Reshaping a minibinder against a TlpA family protein disulfide reductase

The starting design is a 92-residue helical minibinder, modelled against a TlpA family protein disulfide reductase from Chryseobacterium, possibly just one domain of that protein. Nothing here is measured in a lab: every structure and every effect on binding comes from computation.

Target sequence: MGTHFPIENYKNSEGKNFNSNDLKGKISFINFWSTHCEPCLEELPYLNKLKELSGETINFIAITYDSKEKVDQFLTKKPFNFQHITDSGQELKSYFTLLRNPMTFIVDKNGNIQEITGTIEETKFEILQKIVKESF

Starting binder sequence: MSAFELLEEFYNYVKSSIRKAKRLGQDVTEAKRRLKRVKKIMKRIEKEVGKPSVLEKLGDEAANIYKLLNLSEKDESRLLIMLIKLVNKINQ

Co-folded model of the target and the binder:
């Protein structure tokens, strides 16, 4: 069941909104998180490993309502080498109370949502690892 | 699919989830009452397409029903995708 992921609602690191087509051409993992979210912290090793395995073939984007300053401070202590979008994510949350941290959206090469998953643990990691390897 | 067809698909999914919970022995009295509120909100969306406050109310009532039904994570994700699809269609 595919539907457009609205990346155009978010601003890149230069403060400009993404274009609706910016995700096309690559699979994207879009993770919603916060710095004070225990399950978010527990899944970080798996997220980092998925990115390491993909190289540059997959977009890895992390979205949080936390401020840039809070995220920068967090990153001095914990590796999370995604593209970070801060001060964001409330628009989906304001429509849907079902959206919770952590959630990872898997978006296909056409920019459409293919899967949404909660906290990534070992079983989910093994499944997602196959997706990453098959994208090569 | 039209926005109207997506609204009906969403409603029928929530209704079927309530029936499943009832077959498993859960008390669905409150979930059924909230489903009536969902139907009223759907009628407002037909009149007020594109207003964020009405879409937010639809999501809130669905989430409240969802909490009552103890749906699996896969069921949660499916419902969330349906809501996102609806919002995308309405905002076209």
């Amino acid at each position: 069941m595919g539907t457009h992921f609205p990346i155009e609602n978010y601003k890149n690191s230069e403060g400009k909104n993404f274009n609706s087509n910016d995700l096309k051409g690559k699979i994207s993992f879009i993770n919603f998180w916060s710095t004070h979210c225990e399950p978010c912290l527990e899944e970080l090793p798996y997220l980092n490993k998925l990115k390491e395995l993909s190289g540059e073939t997959i977009n890895f984007i992390a979205i949080t309502y936390d401020s840039k300053e809070k995220v920068d401070q967090f990153l001095t202590k914990k590796p999370f080498n995604f593209q970070h979008i801060t001060d964001s994510g409330q628009e989906l949350k304001s429509y849907f109370t079902l959206l919770r941290n952590p959630m990872t959206f898997i978006v296909d090469k056409n920019g459409n949502i293919q899967e949404i998953t909660g906290t990534i643990e070992e079983t989910k990691f093994e499944i997602l690892q196959k997706i990453v390897k098959e994208s090569f | 699919m039209s926005a109207f067809e997506l609204l009906e698909e969403f409603y029928n999914y929530v209704k079927s989830s309530i029936r499943k919970a009832k077959r498993l022995g859960q008390d669905v009295t409150e979930a059924k009452r909230r489903l009536k509120r969902v139907k009223k909100i759907m009628k407002r969306i037909e009149k007020e397409v594109g207003k964020p406050s009405v879409l937010e109310k639809l999501g809130d009532e669905a989430a409240n029903i969802y909490k009552l039904l103890n749906l699996s994570e896969k069921d949660e994700s499916r419902l969330l995708i349906m809501l996102i699809k609806l919002v995308n269609k309405i905002n076209q």

The binder sits on the target through its third and fourth helices. Helix 4 lays L79, L80, I81, L83, I84 and V87 across a largely nonpolar patch that includes target Y95, L98, L99, M103, F105, I113 and I116. At one end, binder E73 and E76 form salt bridges with target K124 and R100, respectively. At the other, binder N88 hydrogen-bonds to target T3 and the backbone of H4. From helix 3, E56 touches target S94, and A63 touches target T97 and L98.

Each variant is built on the running best and compared with it. Substitutions are always in the binder.

Variant 1 is L80->A + K85->V. Binder L80 packs against target L99, M103 and I116, while K85 rests on target T3. Relative to the running best, the pair is predicted to bind far worse. No reliable pose emerges, so there are no new contacts to read. Alanine would leave a gap in the nonpolar patch, and valine is a poor helix former, so either could contribute.

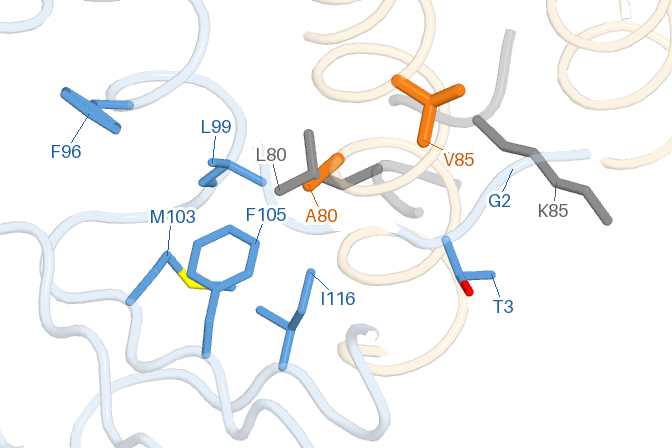
L80->A + K85->V near target T3, L99, M103 and I116, with old side chains in gray, new ones in orange and target residues in blue. These views use one predicted model apiece and draw its polar contacts as dashes; the discussion ignores those that don't recur across predictions.

Variant 2 is D60->Y + I84->T. Binder D60 only grazes target T97, and I84 packs against target F105 and I113. In the modelling, the pair appears to compromise binding. Y60 finds no lasting partner, and T84 touches target T3 and I113 but not F105. The pose shifts: binder K85 gains a hydrogen bond to the backbone of target M1, while A63 and L79 leave target L98. A smaller, more polar residue at 84 probably anchors the helix less well.

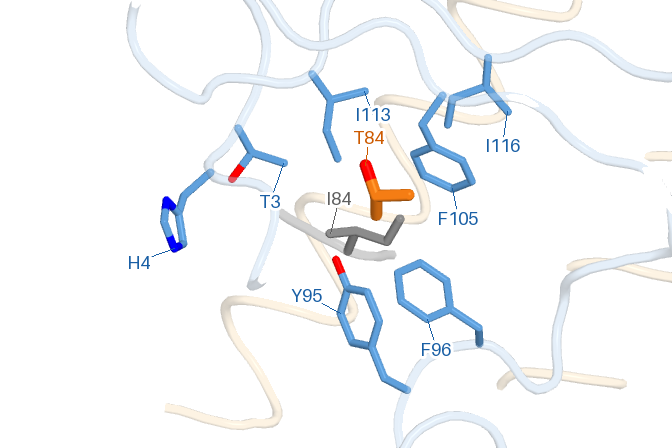
I84->T beside target T3, F105 and I113.

Variant 3 is L83->F + I84->P. Binder L83 lies on target L98, and I84 on target F105 and I113. This variant is predicted to lose a great deal of affinity, and it yields no trustworthy pose. Proline is the natural suspect, since it lacks the backbone NH that a helix needs, but the bulkier phenylalanine is not tested separately.

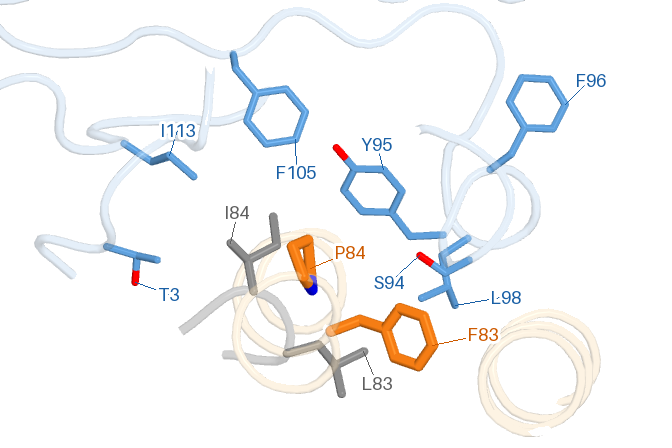
L83->F + I84->P near target Y95, L98, F105 and I113.

Variant 4 is D60->N + E76->W. Binder D60 skims target T97, and E76 holds the salt bridge to target R100. I'd call the pair a predicted winner for binding, and it becomes the running best. N60 packs against and hydrogen-bonds to target T97, while W76 lies on target L98 and R100. Binder L80 also reaches target F105, and I81 reaches I113. A broad indole ring can cover both a leucine and the long stem of an arginine, which may be worth more than an exposed salt bridge, though the two substitutions share the credit.

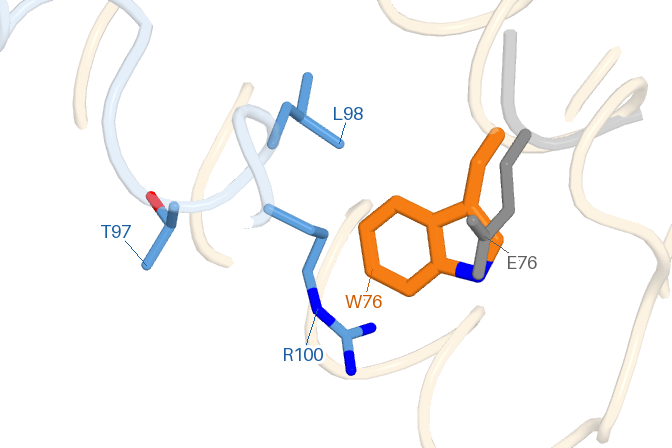
E76->W beside target T97, L98 and R100.

Variant 5 is E56->F + W76->E. Binder E56 now just brushes target K93 and S94, and W76 covers target L98 and R100. The result is predicted to be a poorer binder than the running best. F56 hardly reaches target K93, and E76 restores the salt bridge to R100. Binder N60 loses its hydrogen bond to target T97, L80 leaves F105, and L83 leaves Y95. This supports the idea that tryptophan at 76 helps seat the wider interface, although F56 clouds the comparison.

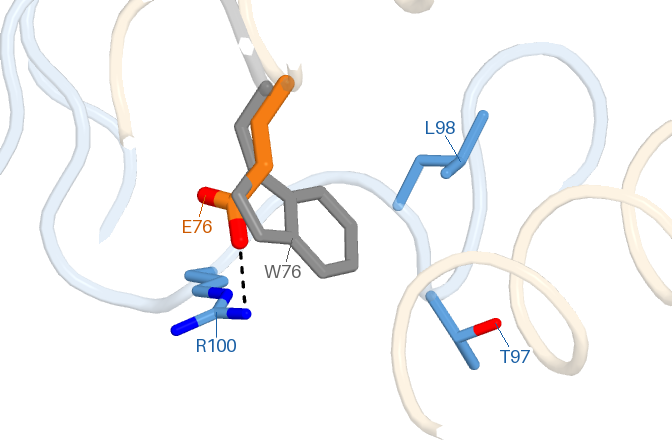
W76->E beside target T97, L98 and R100.

Variant 6 is E73->Q + L80->A. Binder E73 pairs with target K124 and hydrogen-bonds to the backbone of G118, while L80 nestles among target Y95, L98, L99, M103, F105 and I116. Compared with the running best, this variant is predicted to bind worse. Q73 merely rests on target T117, and A80 keeps only L99. Helix 3 picks up contacts with target S94 and Y95 but loosens at T97. Losing both a charge pair and central packing plausibly outweighs those gains.

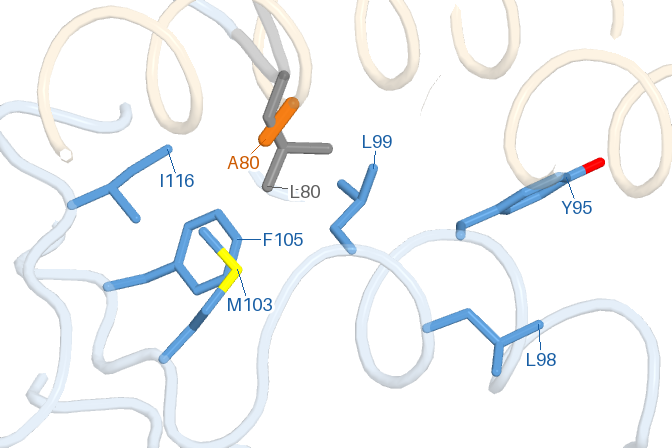
L80->A among target Y95, L98, L99, M103, F105 and I116.

Variant 7 is E56->P + E73->D. Binder E56 lies at the fringe near target K93 and S94, and E73 links to target G118 and K124. By the prediction, the pair appears to weaken binding. P56 packs on target S94, and D73 forms its salt bridge with target R100 instead. Binder N60 and N88 lose their hydrogen bonds to target T97 and T3, respectively. Aspartate keeps the charge but is one carbon shorter, so reach may matter at 73; proline may also strain helix 3.

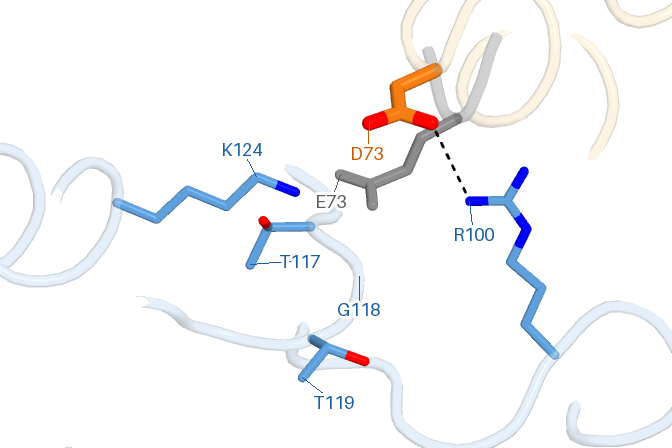
E73->D with target R100, G118 and K124.

Variant 8 is E73->L + I81->N. Binder E73 engages target G118 and K124, and I81 packs against target I113 and I116. The variant is expected to lose affinity heavily, and no dependable pose is found. Each substitution seems to mismatch its surroundings: leucine cannot form the polar bonds, and asparagine puts an amide against nonpolar side chains.

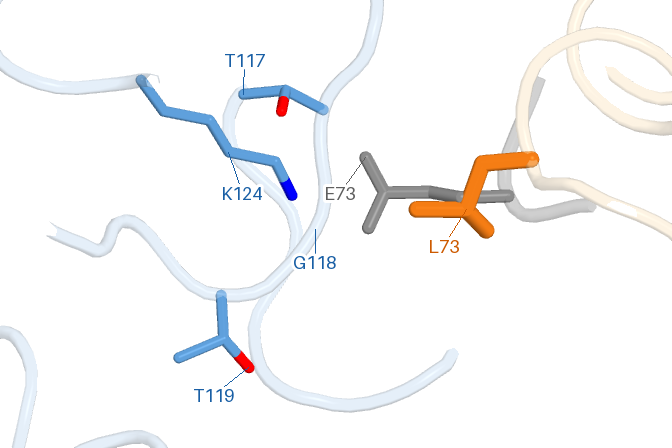
E73->L near target T117, G118 and K124, with the variant laid onto the earlier design's pose.

Variant 9 is E56->Q + L80->Y. Binder E56 has only glancing contact with target K93 and S94, whereas L80 fills the middle of the nonpolar patch. I'd call this a predicted loser for binding. Q56 rests on target S94. Y80 hydrogen-bonds to the backbone of target L99 and R100 and still packs on L99 and M103, but gives up Y95, L98, F105 and I116. Binder L83 and I84 also leave target Y95. The new hydrogen bonds apparently fail to repay the lost packing.

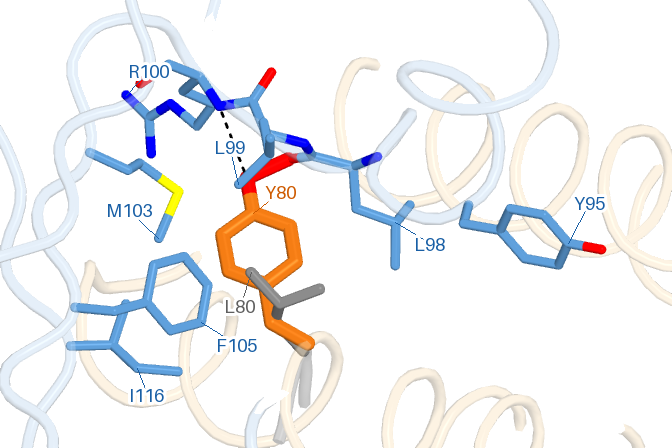
L80->Y among target L99, R100, M103, F105 and I116.

Variant 10 is E73->R + L80->K. Binder E73 is the partner of target K124, and L80 sits among target L99, M103, F105 and their neighbors. The result is modelled as a much poorer binder than the running best, with no convincing pose. Arginine would face a like charge, and lysine would carry a charge into a nonpolar site; both are plausible causes.

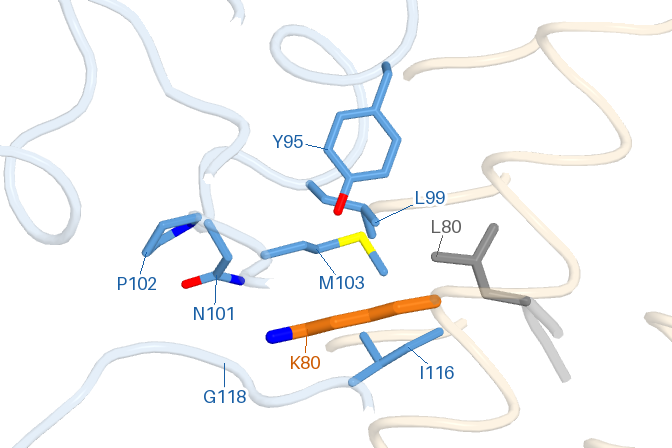
L80->K near target Y95, L99, M103 and I116.

Variant 11 is I84->V + K85->L. Binder I84 packs against target Y95, F105 and I113, and K85 against target T3. Against the running best, the pair is expected to bind far worse. V84 touches target P6 and Y95 but no longer F105 or I113, while L85 stays on T3. The shorter valine may fall short of that nonpolar surface, though the contacts hardly explain so large a drop.

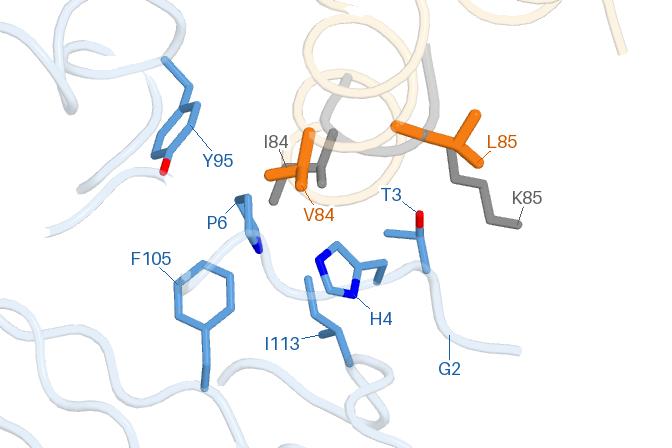
I84->V + K85->L near target T3, P6, Y95, F105 and I113.

Variant 12 is E56->W + L79->A. Binder E56 still only brushes target K93 and S94, and L79 packs on target L98. In the modelling, the pair appears to boost binding, and it becomes the running best. W56 spreads over target K93, L98 and L99, while A79 makes no persistent contact. Binder A63 and W76 gain target L99, although N60 and A63 let go of T97. The tryptophan probably adds nonpolar contact at an underused edge, and the small alanine may give the target's loop room to settle. Their effects cannot be separated.

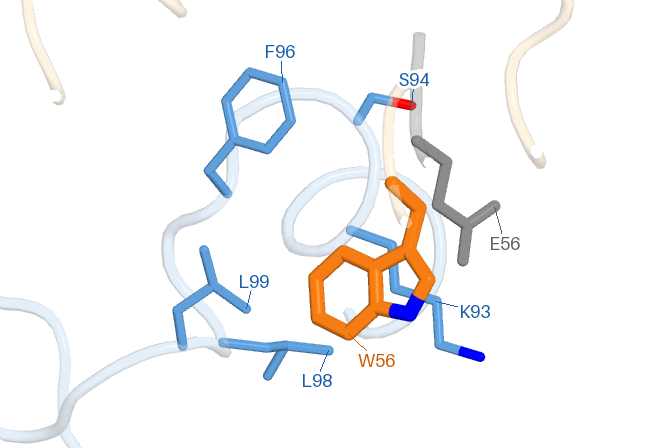
E56->W beside target K93, L98 and L99.

Variant 13 is G59->D + W76->F. Binder G59 lies close to target F96 and L99 with little contact, and W76 packs on target L99 and R100. This variant is predicted to lose affinity. D59 meets target L98, and F76 touches R100 and M103 but not L99. Binder A63 also leaves target L99, and E73 loses a hydrogen bond to target T117. The smaller ring may cover the loop less well, and a carboxylate is an awkward neighbor for leucine.

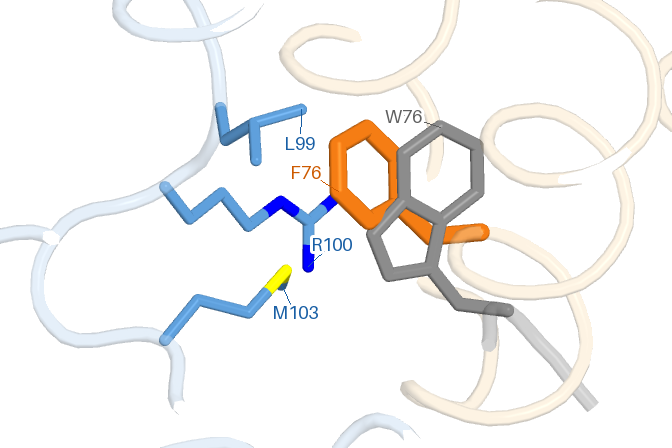
W76->F beside target L99, R100 and M103.

Variant 14 is E73->L + K85->E. Binder E73 hydrogen-bonds to target T117 and the backbone of G118 and pairs with K124, while K85 touches target T3. I'd call the pair a heavy loser for predicted binding. L73 keeps only packing against target T117. E85 gains a hydrogen bond to target T3, but binder N88 loses its own, and W76 comes off target L99 and R100. The loss of polar anchoring at 73 is a likely contributor, as in variant 8.

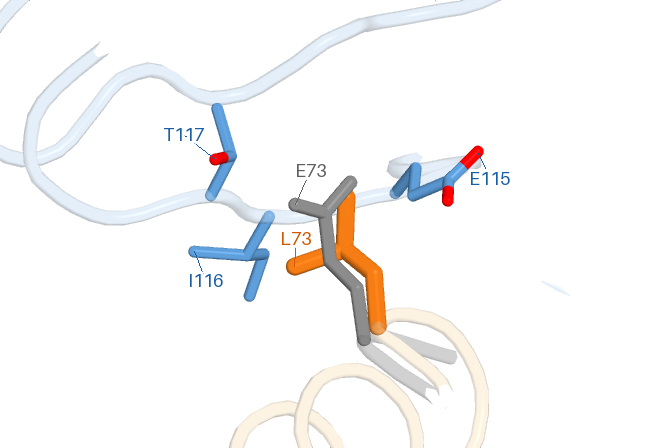
E73->L near target E115, I116 and T117, with the old binder laid onto the new pose.

Variant 15 is L80->F + I84->L. Binder L80 now packs against target F96, M103 and I116, and I84 against target T3, Y95, F105 and I113. This is predicted to be a far poorer binder than the running best. F80 widens its contacts to include target L98, L99 and F105, but L84 touches only F96. Binder W76 loses target L99, and N88 its hydrogen bond to the backbone of target H4. Both replacements are hydrophobic, which suggests that shape matters here as well as chemistry.

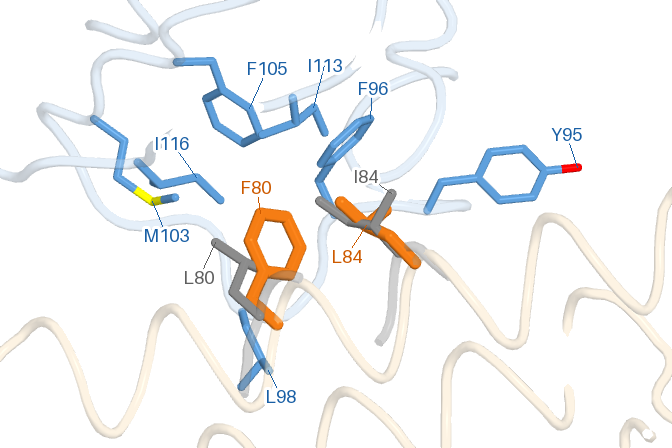
L80->F + I84->L among target F96, M103, F105, I113 and I116.

Variant 16 is L83->E + V87->K. Binder L83 packs on target F96, and V87 on target Y95 and F96. Relative to the running best, the pair is predicted to bind better, and it is carried forward. E83 packs on target F96 and T97 and hydrogen-bonds to T97 and the backbone of T97 and L98. K87 lies on target Y95 and hydrogen-bonds to its backbone. Binder N60 regains its bond to target T97 and W56 moves onto Y95, while A63 and W76 leave L99. Long polar side chains seem to suit this rim by satisfying exposed backbone groups, and one turn apart their opposite charges may also steady the helix.

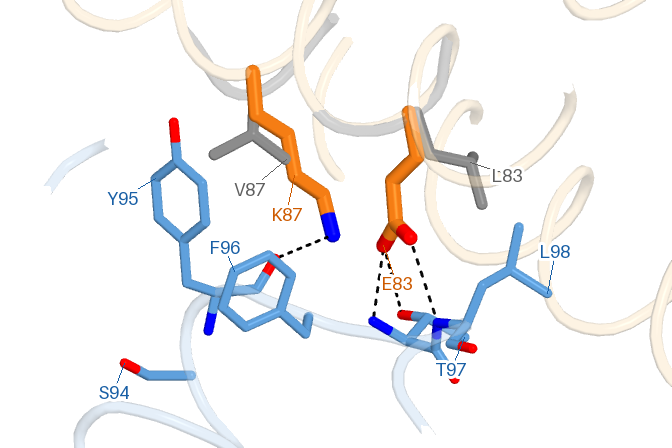
L83->E + V87->K along target Y95, F96, T97 and L98.

Variant 17 is E73->Y + A79->S. Binder E73 bonds to target T117, G118 and K124, and A79 scarcely touches target L98. By the prediction, the pair appears to compromise binding severely. Y73 packs along target I116, T117 and G118 without the hydrogen bonds or salt bridge, and S79 remains marginal. Binder N60 loses its bond to target T97, and A63 leaves L98. Aromatic packing seems a poor replacement for the glutamate's polar network.

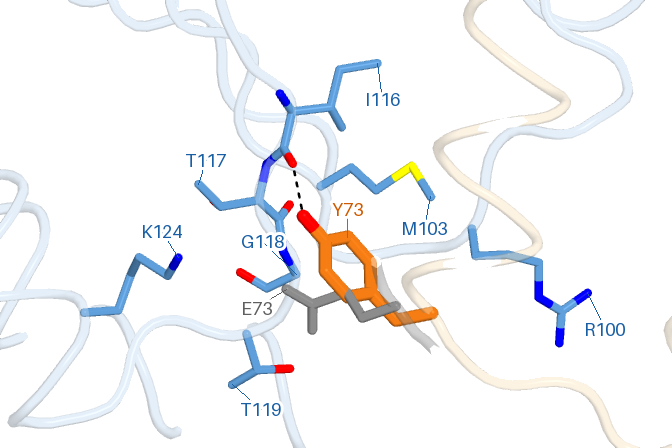
E73->Y near target I116, T117, G118 and K124.

The overall best is variant 16, which carries E56->W + D60->N + E76->W + L79->A + L83->E + V87->K. It is predicted to bind far better than the starting design, and its interface is modelled with confidence.

Final binder sequence: MSAFELLEEFYNYVKSSIRKAKRLGQDVTEAKRRLKRVKKIMKRIEKEVGKPSVLWKLGNEAANIYKLLNLSEKDWSRALIMEIKLKNKINQ

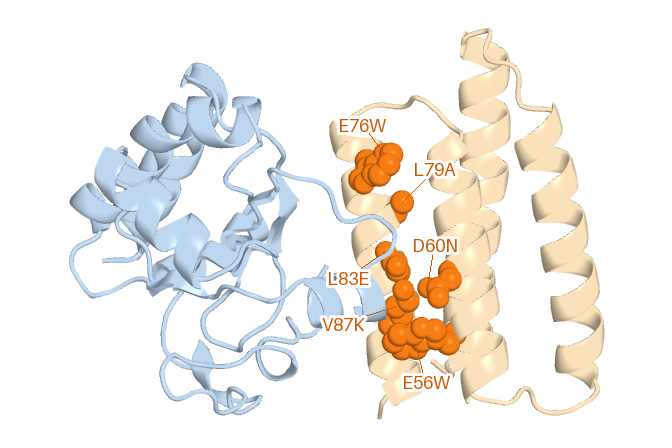
The final complex, with the target in pale blue, the binder in pale orange and the side chains that differ from the start as orange spheres.

For this target, the predictions favor a closely fitted aliphatic center on helix 4: binder L80, I81 and I84 against target F96, M103, F105, I113 and I116. They also favor glutamate at 73, reaching target T117, G118 and K124. Every variant altering one of these positions is predicted to bind worse, although each changes a second residue too. Binder N88, never substituted, ties the far end to target T3 and H4.

The predicted gains lie around the target's stretch from Y95 to R100. There the models favor tryptophans at binder positions 56 and 76, with a small residue accepted at 79, and hydrogen-bonding side chains at 60, 83 and 87, namely asparagine, glutamate and lysine. They disfavor shrinking, enlarging or adding polarity to the aliphatic center, shortening, neutralizing or reversing the charged side chain at 73, and placing proline in the contacting helices.